A binder at this site had to meet acidic and basic side chains crowded together with a few nonpolar ones, across a helix and neighbouring loops. Covering such a surface strips water from charges of both signs, which is costly unless they find new partners. The target was a DUF3303 family protein from Chloroflexota, and the binder was an antibody Fv, numbered sequentially along each chain. All structures and binding outcomes were computed, and none was measured.

Target sequence: MKFVLLWSLKAGVDQAKLAEVMRCRGEWKFPEGVRLLAEYWAPQNTPTVIDILEADDATALLVNTVGWIDVMEARIFPVVTWEEGLEKLGRLFA

Starting design: VH: EVQLVESGGGLVQPGGSLRLSCAASGFSIFSYHIHWVRQAPGKGLEWVAYIRLRGGNTDYADSVKGRFTISADTSKNTAYLQMNSLRAEDTAVYYCARFGFGEFVFSEEDVSYWGQGTLVTVSS VL: DIQMTQSPSSLSASVGDRVTITCRASQDISSALAWYQQKPGKAPKLLIYSADKLLSGVPSRFSGSGSGTDFTLTISSLQPEDFATYYCQQTKDDKTTFGQGTKVEIK

Predicted structure:
Amino acid sequence: MKFVLLWSLKAGVDQAKLAEVMRCRGEWKFPEGVRLLAEYWAPQNTPTVIDILEADDATALLVNTVGWIDVMEARIFPVVTWEEGLEKLGRLFA
Amino acid sequence: EVQLVESGGGLVQPGGSLRLSCAASGFSIFSYHIHWVRQAPGKGLEWVAYIRLRGGNTDYADSVKGRFTISADTSKNTAYLQMNSLRAEDTAVYYCARFGFGEFVFSEEDVSYWGQGTLVTVSS
Amino acid sequence: DIQMTQSPSSLSASVGDRVTITCRASQDISSALAWYQQKPGKAPKLLIYSADKLLSGVPSRFSGSGSGTDFTLTISSLQPEDFATYYCQQTKDDKTTFGQGTKVEIK
């Protein structure tokens, strides 16, 4: 199942802490059951980072987000592709 | 100042157990990965294990899998290597280290640091 | 696992000589390669990180080059304090690995 994660830096994260966050992100390995599809960094803080990922279950998502709760806040919601949405909605209209 | 201090080395009989400690200061072990590397007398460097606390990842060299367990306590800023079923070939100086990965070294604060090593001797 | 093959295993050289040590990775590691110097009874000391970046305080006679699978450490003019064992380390994978070492001895 696919999800969008909208990440924002917590209050109090200064430039030095941001540099540490970037290094930690570069070294990060996604937990078992999580696969990154795309990641974008925005020129703002709400969000600062946008992840598109697949996750096997809620536990995999939890492990992924808890790894960053010291520095980031996340908003998470499930998504589908155009093709997946069309397939399901096409059944409805048929 | 970044420092890593190993302790817990000593003489142990084959089949015995030993726990090594790596006390870190000057950085948080949550923000960096701790590795154990060993060097047998007159031999080269052999990577043993790592722990990545952010994300909860561990891995081991094939030569120690199932016998050694790496762990950490963030409240003490300390990593541990539990060594069970020790063999004569495990005799070595054990270093703990924090390594800088090439793509992710943004400043010289991120380069590698090593402890002084602690000797483990496995002998009858 | 990524294997590192270092050569030569030892060499003899005189003060002032140009010394070249090579390291080959079993797969592409981009520039994720470090070089260390180790003297007896001491922990390894970092010389080069990211294949070609000289650590501050390391003499400019040391240089690193390479990318992908083939890497070289060069000492342009060997000094008495450079007689030591040298190791390469791949830093691409968290299961980091080392070359077997190159002992540089006085001729």

Initially, VH Ser31, Tyr32, Phe106 and Asp110 surrounded target Arg23. VH Arg54 paired with target Asp70, and VL Asp94 with target Lys29. Each trial altered the parent, meaning the best design up to that point.

In the first trial, phenylalanine in place of VH Arg52 was, as I read it, a predicted gain for binding. This CDR-H2 arginine had hydrogen-bonded to the backbone of target Glu27 and lain against Lys29, whereas the ring only grazed target Cys24 and Glu27. Nearby, VH Arg54 left target Trp28 and gained a salt bridge to Glu20. That pairing may have helped, as may removing a positive charge beside a lysine. Phe52 was carried forward.

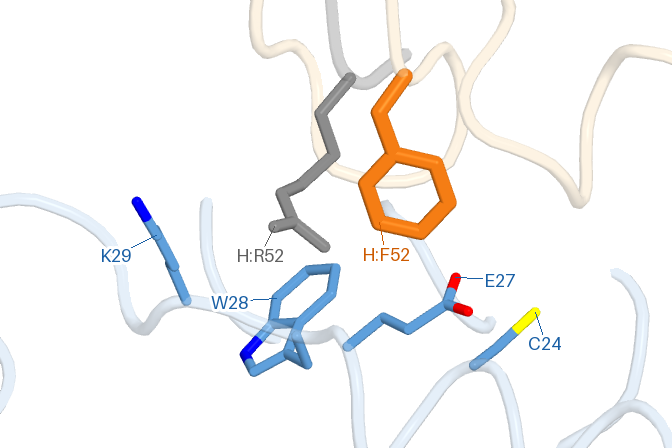
Phenylalanine in place of VH Arg52, with the old side chain gray, the new one orange, and target Cys24, Glu27, Trp28 and Lys29 blue. These views use one predicted model apiece and draw its polar contacts as dashes; the description keeps to bonds found in a majority of the models.

With methionine in place of VH Phe30, phenylalanine in place of VH Tyr32 and glycine in place of VH Phe52, predicted binding was severely impaired. In the parent, Tyr32 had hydrogen-bonded to target Arg23, while both phenylalanines made only light contact. The variant could not be placed reliably on the target, so the loss of a hydroxyl and of aromatic bulk remained only a possible cause.

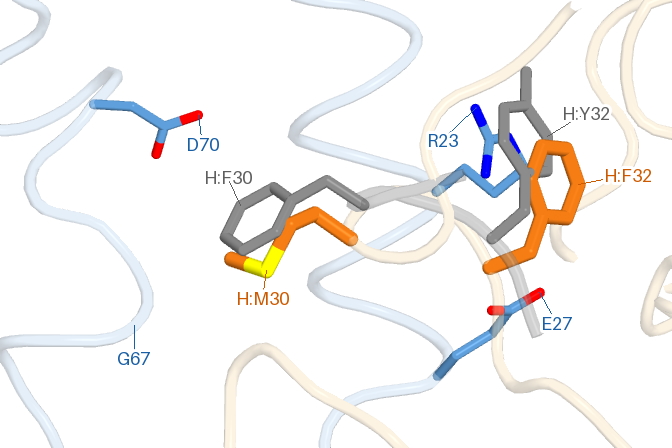
Phenylalanine in place of VH Tyr32 and methionine in place of VH Phe30, with target Arg23, Gly67 and Asp70.

Glutamine in place of VH Phe101, valine in place of VH Phe104 and tryptophan in place of VL Asp93 together seemed to hurt modelled binding. Gln101 gained packing and a backbone hydrogen bond with target Glu27. However, the short valine lost the ring's contact with target Gly26, and tryptophan gave up a salt bridge to target Lys29. Those losses probably outweighed the gain, and the parent stood.

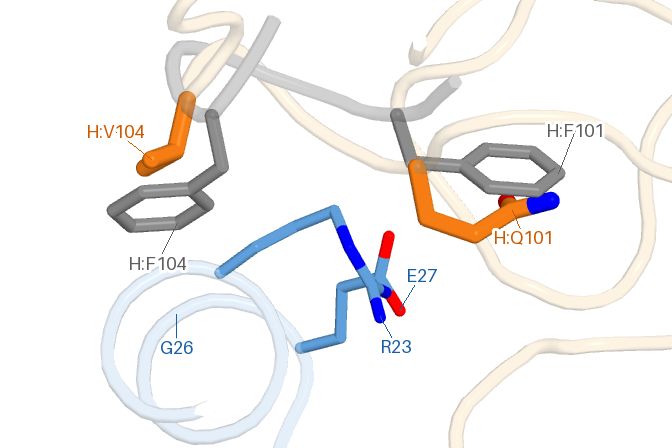
Valine in place of VH Phe104 and glutamine in place of VH Phe101, with target Arg23, Gly26 and Glu27.

Tryptophan in place of VH Phe106, with leucine in place of VL Ala32, appeared to improve predicted binding. The larger CDR-H3 ring stayed against target Met22 and exchanged Arg23 for Ala19. VH His33 and Phe52 settled against target Glu27, although VH Asp110 lost its salt bridge to Arg23. VL position 32 made no lasting contact either way, which made tryptophan the likelier contributor without isolating it. Both substitutions were kept.

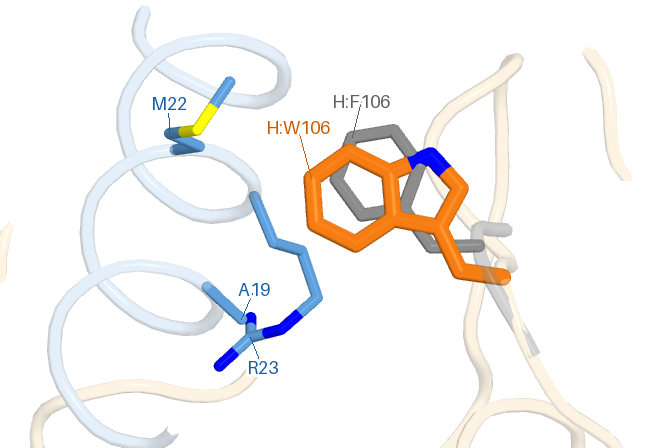
Tryptophan in place of VH Phe106, with target Ala19, Met22 and Arg23.

Tyrosine in place of both VH Ser31 and VH Phe101 was evaluated next, and the computed call was strongly unfavorable. The small CDR-H1 serine had hydrogen-bonded to target Glu20 and, through the backbone, to Arg23, while Phe101 had rested on target Glu27. No dependable complex emerged, but a bulky ring at 31 could plausibly have crowded that close polar fit.

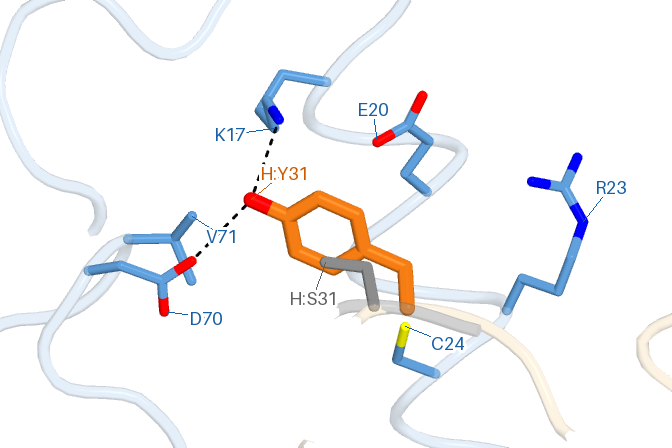
Tyrosine in place of VH Ser31, with target Glu20, Arg23, Cys24 and Asp70.

Introducing lysine in place of VH Tyr50 and leucine in place of both VH Arg54 and VH Phe104 brought a steep decline in expected binding. Arg54 had bridged target Glu20 and Asp70 and hydrogen-bonded to the Gly67 backbone, none of which a leucine side chain can do. Yet the rings near target Lys29 and Gly26 went too, and with the new geometry uncertain, the blame could not be divided.

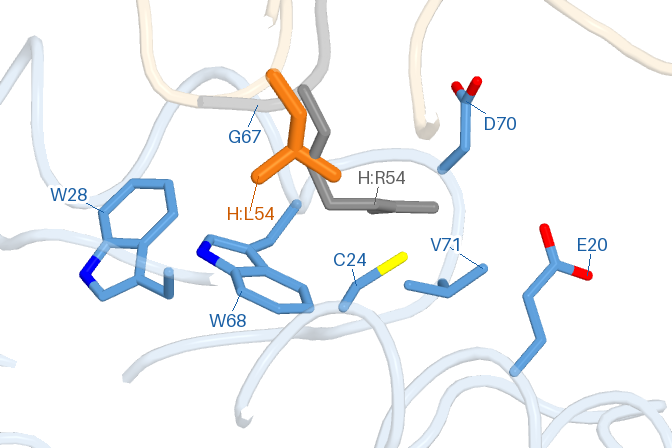
Leucine in place of VH Arg54, with target Glu20, Cys24, Gly67, Trp68 and Asp70.

Lysine in place of both VH Gly55 and VH Phe104 was, to my eye, a large predicted loss. Gly55 had just brushed target Trp28, and Phe104 had covered target Arg23 and Gly26. The variant had no trustworthy placement. A long side chain may have lacked room at 55, and a positive charge at 104 may have repelled Arg23.

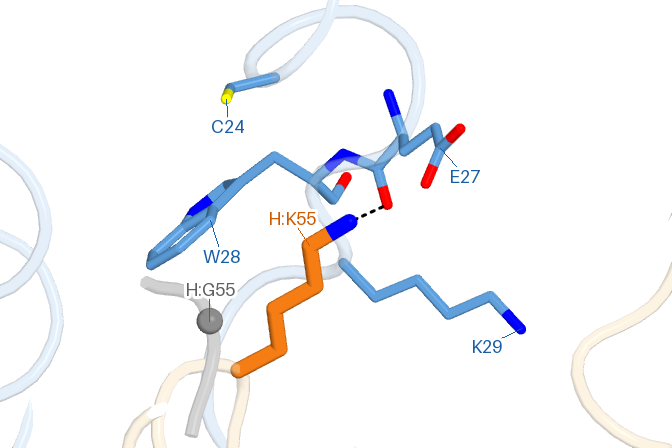
Lysine in place of VH Gly55, with target Cys24, Glu27, Trp28 and Lys29.

With glycine in place of VH Tyr50, arginine in place of VH Phe52 and asparagine in place of VH Arg54, modelled binding was greatly impaired. This undid the earlier gain at 52 and left a side chain at 54 that was neutral and probably too short to span target Glu20 and Asp70. The bound arrangement was unresolved, and the parent was retained.

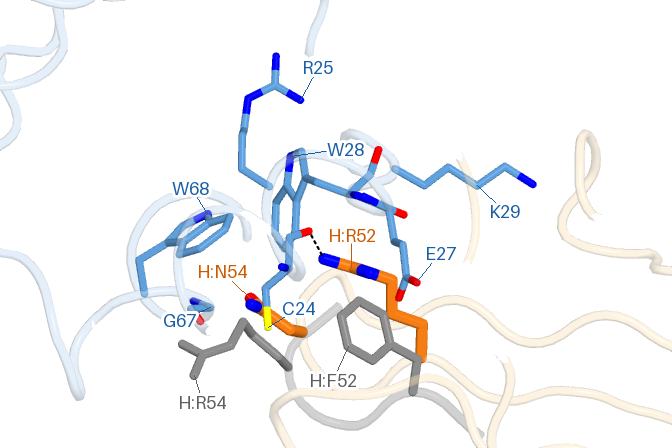
Asparagine in place of VH Arg54 and arginine in place of VH Phe52, with target Cys24, Glu27, Lys29 and Gly67.

Tyrosine in place of VH Ser31, arginine in place of VH Tyr50 and tryptophan in place of VL Asp94 seemed to hurt predicted binding badly. Target Lys29 lost its partner Asp94, while a positive charge arrived at nearby VH position 50. Tyrosine again removed the serine hydroxyl beside target Glu20. Either could have mattered, but there was no reliable structure to distinguish them.

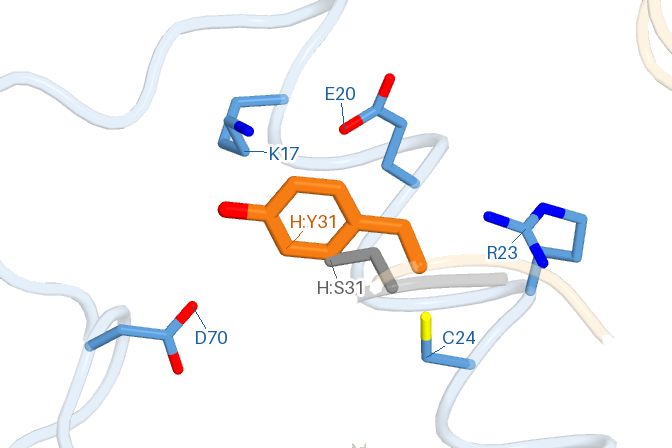
Tyrosine in place of VH Ser31, with target Lys17, Glu20, Arg23 and Asp70.

Tryptophan in place of VH Tyr32 and tyrosine in place of VH Phe104 appeared to improve computed binding. Trp32 still lay against target Arg23, offering a broader aromatic face of the kind that suits a cation. Tyr104 kept the contacts with target Arg23 and Gly26, reached Glu27 and hydrogen-bonded to the Gly26 backbone. VH Trp106 also regained Arg23. Better enclosure of that arginine may have contributed, and both substitutions entered the parent.

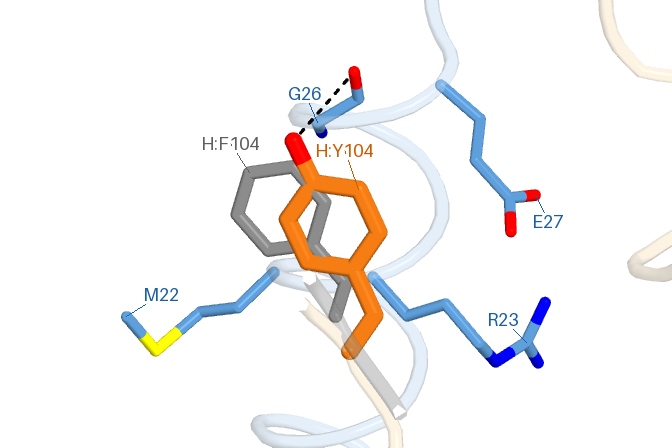
Tyrosine in place of VH Phe104, with target Met22, Arg23, Gly26 and Glu27.

Proline in place of VH Gly100 and asparagine in place of VH Ser107 were assessed together, and the predicted call was neutral. Pro100 newly skimmed target Glu27, while position 107 stayed out of steady contact. VH Phe101 gained packing against Glu27, but VH Tyr104 lost its own, along with its hydrogen bond to target Gly26. The exchange apparently balanced out, and the parent was unchanged.

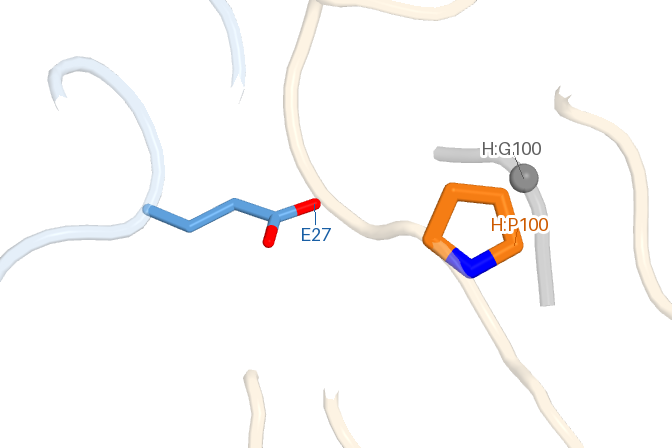
Proline in place of VH Gly100, with target Glu27.

Putting tyrosine in place of VH His33 and glutamate in place of VH Tyr104 gave a decline in modelled binding. Histidine had packed against and hydrogen-bonded to target Glu27, whereas tyrosine bonded only to its backbone. Glu104 stayed beside target Arg23 and Gly26 but formed no salt bridge and lost the Gly26 hydrogen bond, and VH Trp106 slipped off Arg23. New contacts between VH Phe101 and Glu27 seemingly did not compensate.

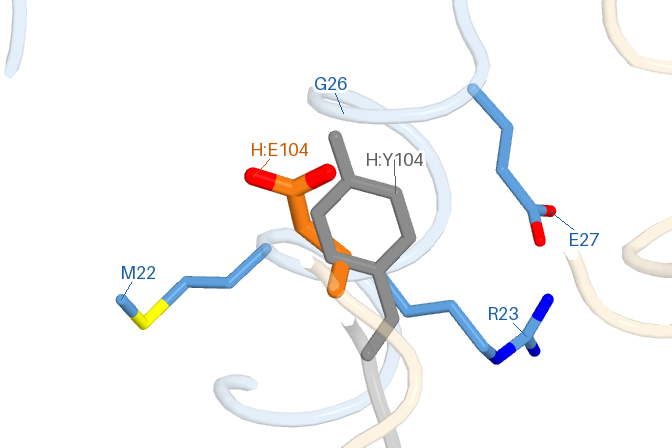
Glutamate in place of VH Tyr104, with target Arg23, Gly26 and Glu27.

I saw lysine in place of VH Arg54, methionine in place of VH Gly55 and phenylalanine in place of VH Tyr104 as a large loss for predicted binding. Lysine kept the charge but lacked the forked guanidinium that had linked target Glu20, Asp70 and Gly67. Methionine added bulk near target Trp28, and phenylalanine removed the hydroxyl by Gly26. Without a credible modelled complex, each explanation stayed tentative.

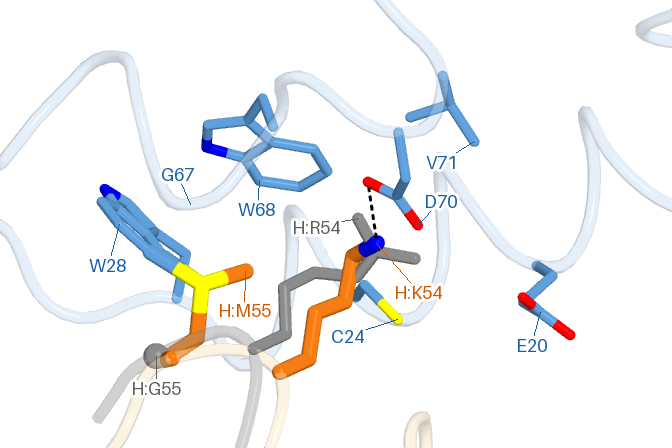
Lysine in place of VH Arg54 and methionine in place of VH Gly55, with target Glu20, Trp28, Gly67 and Asp70.

With proline in place of VH Gly100, aspartate in place of VH Glu103 and asparagine in place of VH Ser107, expected binding was improved. Pro100 and Asn107 lightly touched target Glu27 and Ala19, respectively. VH Phe101 gained packing and a backbone hydrogen bond with Glu27, while VH Tyr104 again loosened and VH Trp106 left Ala19. Since the proline and asparagine alone had been neutral on this parent, Asp103 made the difference in their company. It had no steady target contact, so it perhaps acted through the shape of CDR-H3. All three were adopted.

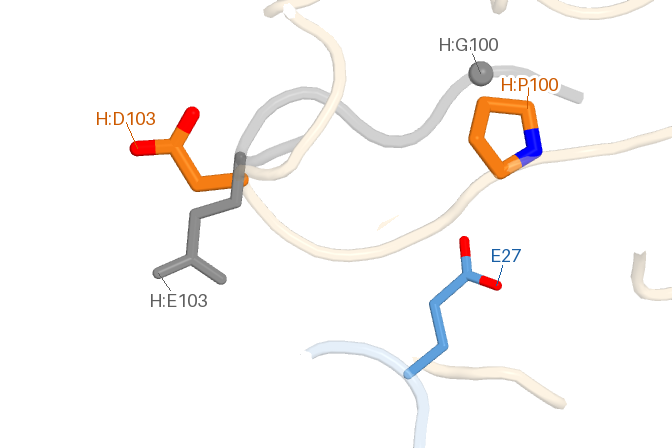
Proline in place of VH Gly100 and aspartate in place of VH Glu103, with target Glu27.

Tyrosine in place of VH Trp32, glycine in place of VH Pro100 and glutamate in place of VL Asp94 seemed to hurt computed binding. Tyr32 still met target Arg23 and Glu94 still paired with target Lys29, but Gly100 fell away from target Glu27, and VH His33 lost its hydrogen bond there. VH Phe52 also shifted from target Cys24 to Glu27. A smaller ring and a more flexible loop may have loosened the fit, and none of these substitutions was kept.

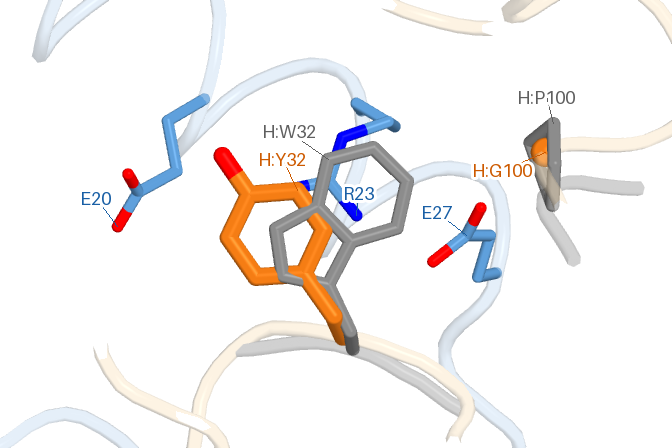
Tyrosine in place of VH Trp32 and glycine in place of VH Pro100, with target Glu20, Arg23 and Glu27.

The best design came from the fourteenth trial and carried VH Trp32, Phe52, Pro100, Asp103, Tyr104, Trp106 and Asn107, plus VL Leu32. Its interface was modelled with confidence, and its predicted binding was far better than at the start.

Final design: VH: EVQLVESGGGLVQPGGSLRLSCAASGFSIFSWHIHWVRQAPGKGLEWVAYIFLRGGNTDYADSVKGRFTISADTSKNTAYLQMNSLRAEDTAVYYCARFPFGDYVWNEEDVSYWGQGTLVTVSS VL: DIQMTQSPSSLSASVGDRVTITCRASQDISSLLAWYQQKPGKAPKLLIYSADKLLSGVPSRFSGSGSGTDFTLTISSLQPEDFATYYCQQTKDDKTTFGQGTKVEIK

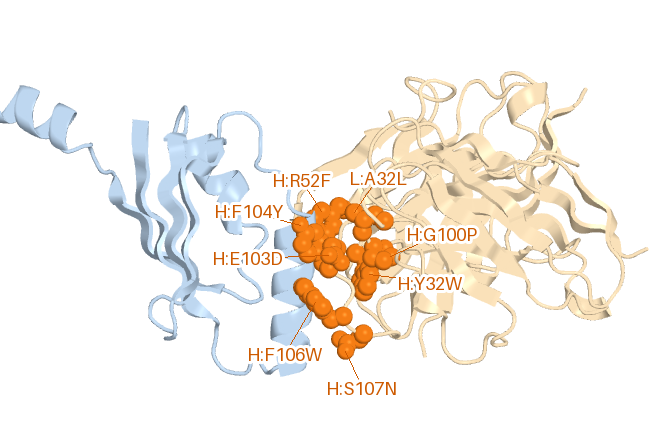
The final complex, with the target pale blue, the binder pale orange and side chains that differ from the start as orange spheres.

Overall, the predictions favored aromatic cover over the target helix, with complementary charges around it. That meant VH Trp32, Tyr104 and Trp106 around target Arg23, VH Phe52 against Cys24, and VH His33 and Phe101 at Glu27, apparently supported by Asp103 alongside Pro100 and Asn107. The favored polar anchors were an arginine at VH 54 between target Glu20 and Asp70, a small hydrogen-bonding residue at VH 31, and an acid at VL 94 for target Lys29. The predictions argued against replacing VH Arg54, even with lysine, adding bulk at VH 31 or 55, losing the ring at VH 50 or 104, and removing acids near target Lys29, although each of these warnings rested on combined substitutions.